# Editing a minibinder against an LptE family protein

Our target is an LptE family protein from Sphingobacteriaceae.

Target sequence: MKTVSIQFFENNSQLVVPYLSQQFTEALKERVRNQSRLSIVRSDADANFEGRITDYSIRPVAIQGNERAGLNRLTITVNVKYSNTLNPELNFEQAFQAFQEFSLSQSSIQSQEQKLIELINKQLTELIFNKAFANW

Starting binder: SYYLEKLLSEMIDKVFAKYPRYNKLYDALKRILIESFKKYPKNPKKAKEVAKEQFLKVLKDNKVLFDDEFNPFMRELFKGAIEIAKKVNQ

Every structure and every effect on binding here is a computational call, and none is measured.

## Helices 3 and 4 and the loops

We begin with R21A/K52F/D68V. The binder's loop residue R21 sits near the like-charged target R37. K52, in helix 3, lies against target A134 and W136 and hydrogen-bonds to the A134 backbone, while D68, in helix 4, bonds to the backbone of target M1. Together, the edits are predicted to render the binder far less sticky. The variant cannot be placed reliably, so lost hydrogen bonds are only a possible cause.

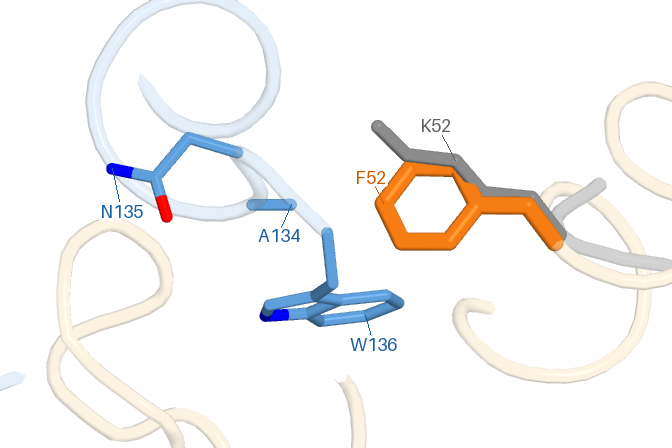
K52F laid onto the earlier pose, with the old side chain gray, the new one orange, and target A134, N135 and W136 blue. In every panel, a dashed line is a polar contact in that particular model; only those that persist from model to model count as bonds in the text.

Next comes P72A, at a helix 4 position with no lasting target contact. The predicted consequence for complex formation is a gain, and this becomes our template, the design we edit from. Alanine makes no steady contact either, but it restores the backbone NH that proline lacks and may steady the helix.

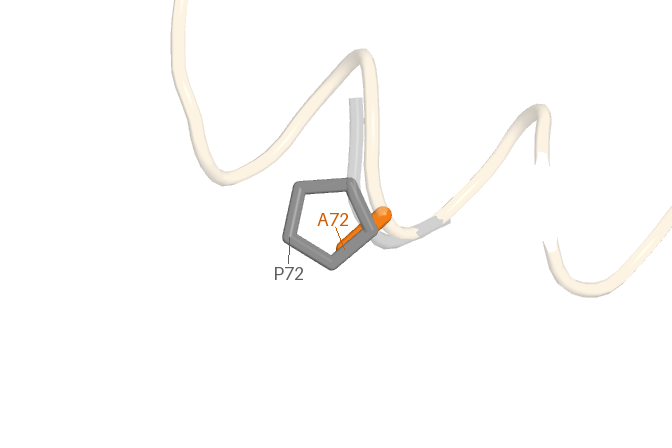
P72A, with no target residue close enough to draw.

Round three is Y40H/L56Q/L65Q. Loop residue Y40 is off the interface, L56 in helix 3 rests on target N130 and W136, and loop residue L65 meets target Q35 and R37. Predicted affinity worsens sharply. H40 stays clear, Q56 only grazes the target, and Q65 shifts to target S36, bonding to its backbone. K52 also lets go of target A134. Losing hydrophobic packing may be the cost, though we cannot separate the edits.

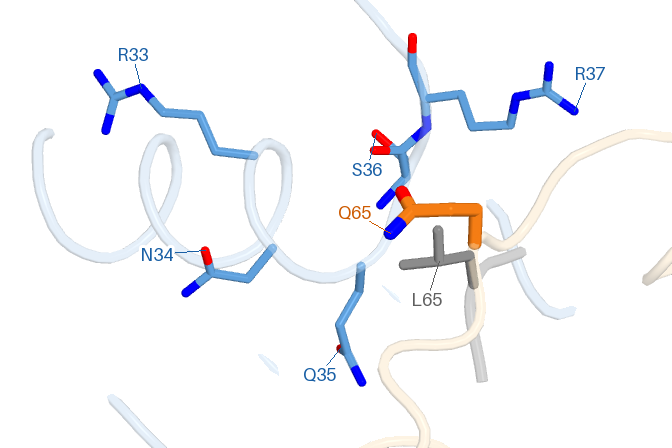
L65Q beside target residues R33 through R37.

## Helix 2 and the approach to target W136

Now take L29F, in helix 2, where leucine has no regular target partner. In the model, it leaves the binder about as sticky as before, so we keep leucine. Phenylalanine finds no partner either, and N71 loses its bond to the backbone of target F133 at no evident cost.

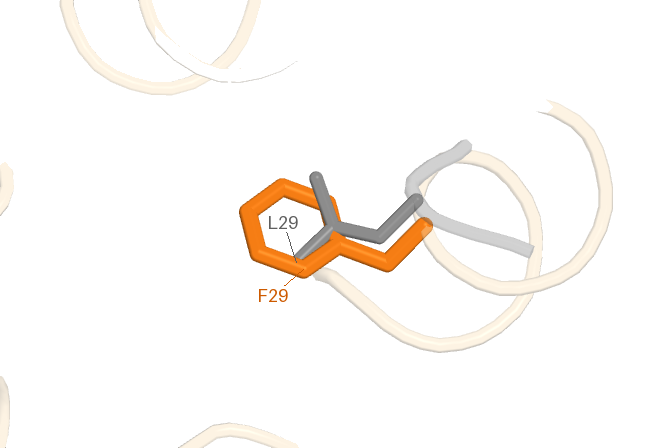
L29F, with no target residue within drawing range.

K48M replaces a helix 3 lysine that just brushes target W136. For complex formation, the computed result is a loss. Methionine holds no steady contact. W136 ends the target chain, so lysine may offer a useful attraction to the terminal carboxylate.

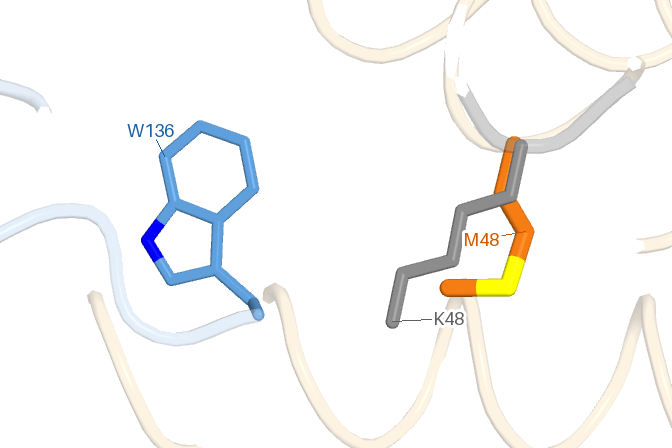
K48M near target W136.

## The loop at F66 and its flanking helices

With F66M we reach the loop between helices 3 and 4. F66 forms a backbone-to-backbone hydrogen bond with target Q35 and nestles against target F129, F133, A134 and W136. Predicted affinity is roughly maintained, and the template stands. Methionine keeps the bond and the contacts with target F129 and A134, so a flexible hydrophobic chain apparently suffices.

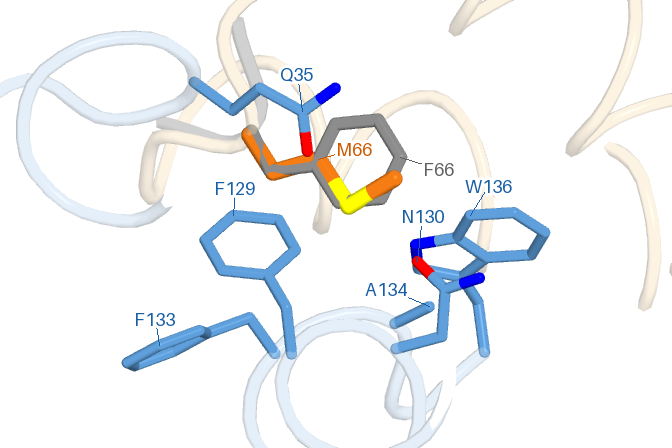
F66M among target Q35, F129, F133, A134 and W136.

K60E reverses the charge of a helix 3 lysine that leans on target E126 and forms a salt bridge with it. The modelled binder is hardly more or less sticky, and we retain lysine. Glutamate now faces a like charge, so the contacts do not explain this tolerance.

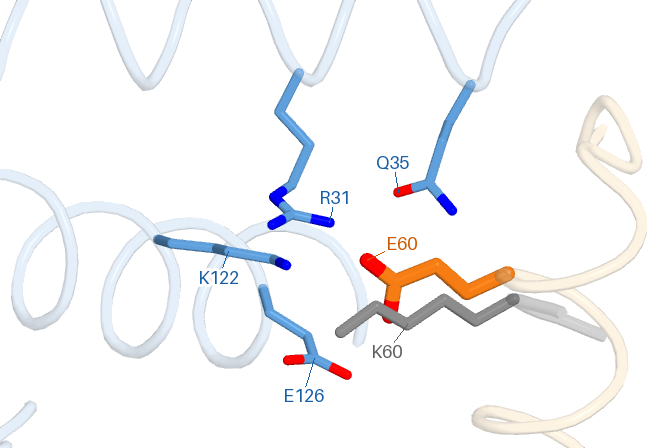
K60E with target R31, Q35, K122 and E126.

K45E makes the same swap early in helix 3, where lysine has no steady target contact. The expected consequence for complex formation is a gain, and the edit joins P72A in the template. E45 stays off the target, but L65 and F66 now reach target S36, and F66 adds a backbone bond to target R37. K60 keeps only its salt bridge. Negative charge suits a helix's amino end and may help position the interface indirectly.

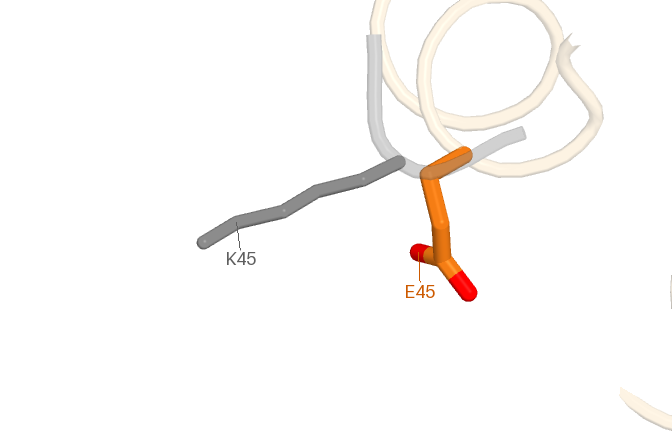
K45E, with no target residue near enough to show.

K48L revisits the lysine that lightly touches target W136. Computed affinity falls steeply. Leucine makes no lasting contact, and the loop gives up its new packing on target S36 and its backbone bond to target R37. Both hydrophobic replacements fare poorly, which suggests that the charge matters.

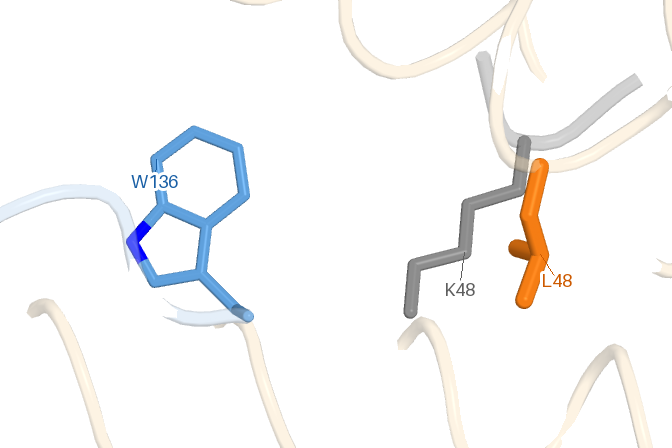
K48L beside target W136.

Round ten is F66H/N71V/R75H. F66 sits against the target's aromatic patch. In helix 4, N71 hydrogen-bonds to target W136 and the F133 backbone, while R75 bonds to target N135 and rests on W136. The combination is predicted to make the binder less sticky. H66 keeps the backbone bonds but leaves target F129, A134 and W136, and V71 and H75 make only glancing contact. Thinner packing and missing hydrogen bonds could both contribute.

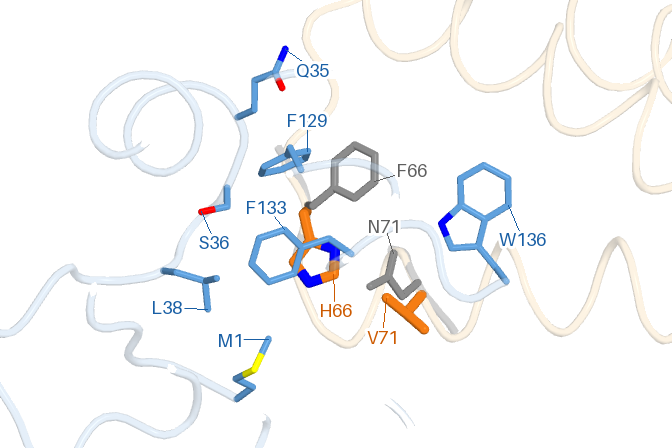
F66H and N71V with target M1, Q35, S36, F129, F133 and W136.

## Along helices 2 and 3

We return to L29F, still off the interface, now with E45 in the template. The prediction for complex formation this time is a loss. F29 remains out of contact, yet F66 loses its hold on target S36 and R37, and D68 its bond to target M1. The larger ring may disturb the loop arrangement that arrived with E45.

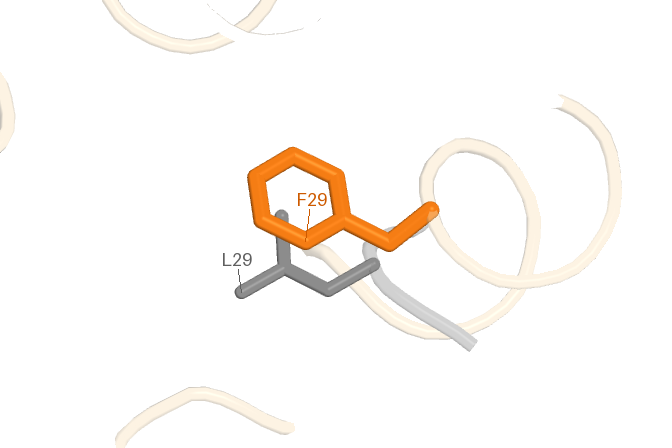
L29F, without any target residue in drawing range.

E53K reverses a helix 3 charge that has no steady target partner. Modelled affinity is about the same, and the template is unchanged. Lysine also finds no partner, which probably explains the indifference.

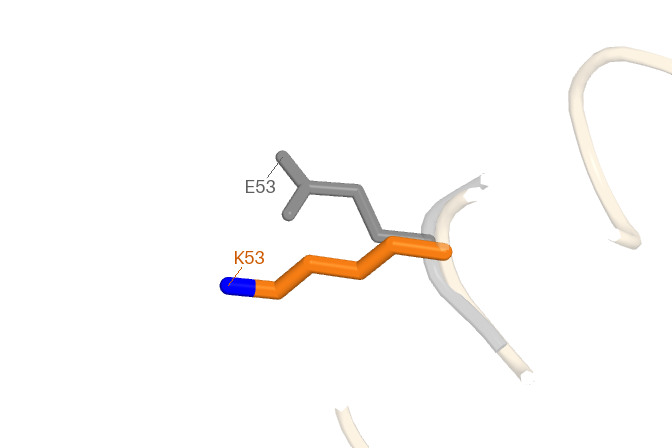
E53K, with the target too distant to draw.

K60L replaces the lysine that pairs with target E126. It is predicted to leave the binder much less sticky. Leucine merely skims target R31, Q35 and E126, while F66 slips from target S36 and R37, and D68 from target M1. A greasy side chain seems poorly suited to this polar patch.

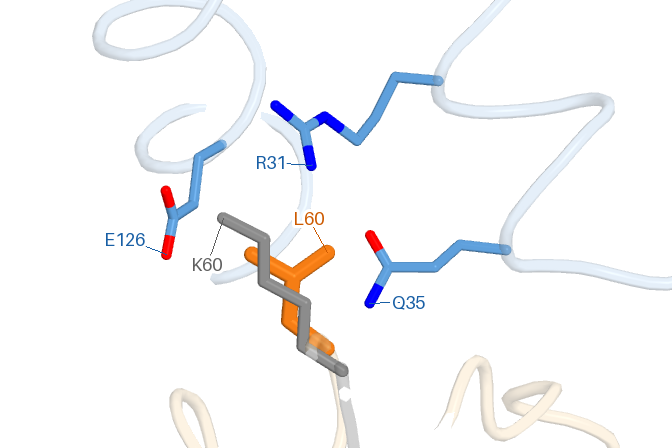
K60L facing target R31, Q35 and E126.

Now K60E again, replacing that salt-bridging lysine with E45 present. Its computed effect on complex formation is a loss. E60 lies near the negative target E126, and F66 loses its contacts with target S36 and R37. The same repulsion is tolerated in round seven, so the cost may lie in those loop contacts, which the earlier template lacks.

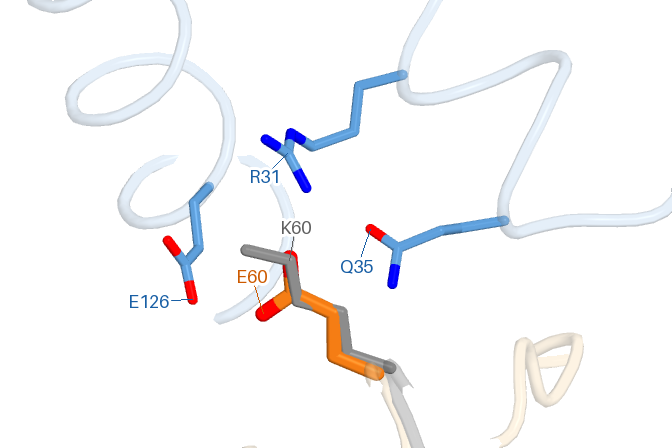
K60E alongside target R31, Q35 and E126.

## Helix 4 and the loop facing target R37

Consider N43D/F70L/R75A. N43, in the loop before helix 3, is off the interface. In helix 4, F70 grazes target W136, and R75 rests on it while bonding to target N135. Predicted affinity improves, and all three edits enter the template. D43 and L70 make no steady contact and A75 scarcely reaches target W136, so the contacts do not explain the gain. Aspartate may cap helix 3 and alanine may stabilize helix 4, but no edit is tested alone.

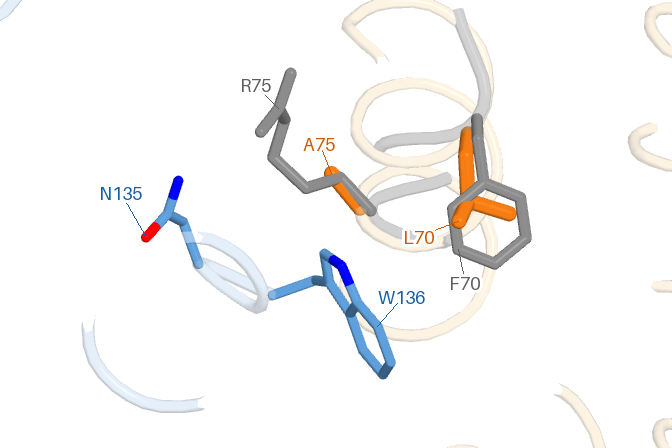
R75A and F70L near target N135 and W136.

L65F enlarges the loop leucine lying along target Q35, S36 and R37. In the prediction, this renders the binder less sticky. The ring reaches target N34 but leaves S36, so perhaps it fits this stretch less snugly.

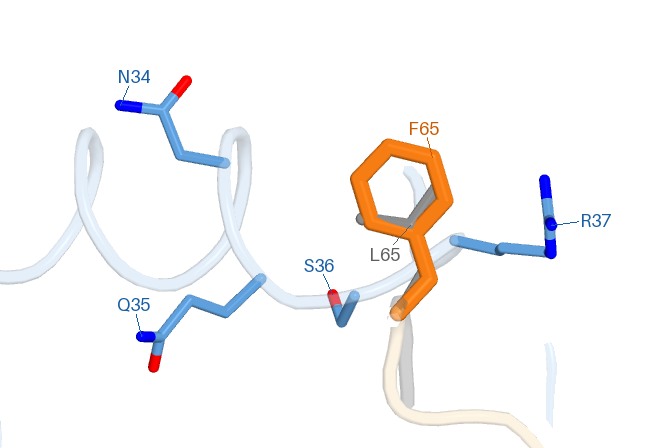
L65F against target N34, Q35, S36 and R37.

Next is L59G/D67N/A75P. L59, in helix 3, presses on target W136, loop residue D67 forms a salt bridge with target R37, and A75 brushes target W136. For complex formation, the model gives a large loss. G59 and N67 lose steady contact, and F66 and D68 shed hydrogen bonds, although P75 does rest on target W136. Lost packing, a lost charge pair and helix disruption by glycine or proline are all plausible causes.

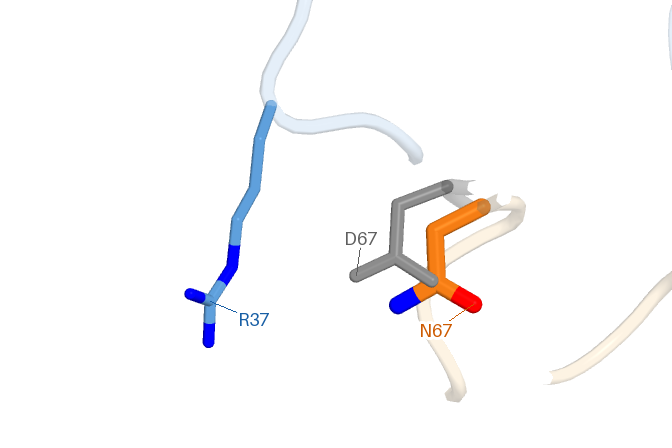
D67N beside target R37.

L65Y puts tyrosine in place of the leucine on target Q35, S36 and R37. Expected affinity worsens. Tyrosine keeps those partners and adds target N34, but neighboring F66 loses its packing on target S36 and its backbone bond to target R37. Both aromatic replacements may be too bulky for this loop.

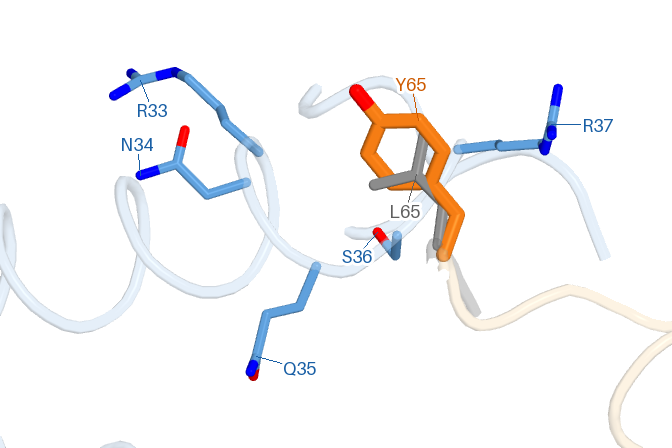
L65Y along target residues R33 through R37.

## The whole interface

The best design comes from round fifteen and carries N43D/K45E/F70L/P72A/R75A. It is predicted to bind far better than the start, with a confidently modelled interface.

Final binder: SYYLEKLLSEMIDKVFAKYPRYNKLYDALKRILIESFKKYPKDPEKAKEVAKEQFLKVLKDNKVLFDDELNAFMAELFKGAIEIAKKVNQ

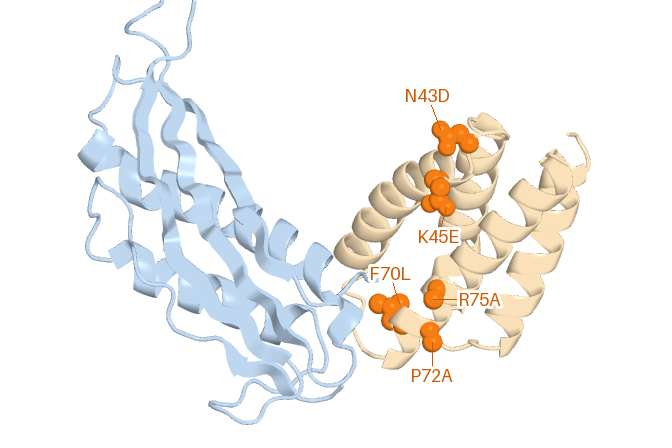
The final complex, with the target pale blue, the binder pale orange, and side chains that differ from the start as orange spheres.

So what does this target want? The predictions favor a hydrophobic cradle for target W136, built from binder F55, L56, L59, M74 and F78, with K52 and N71 supplying hydrogen bonds. They favor a binder loop whose backbone pairs with target Q35 and R37, carrying leucine at 65 and a large hydrophobic side chain at 66. The best design also keeps D67 against target R37 and D68 against target M1, though neither is tested alone. Lysine is preferred at binder position 48, near the target's terminus, and at 60, opposite target E126.

The predictions discourage aromatic rings at binder position 65, hydrophobic replacements for those lysines, and combinations that strip the cradle. None of the retained edits makes a firm target contact itself. What seems favored is keeping the interface chemistry while supporting the helices behind it, with acidic residues near the start of helix 3 and alanine in place of proline in helix 4.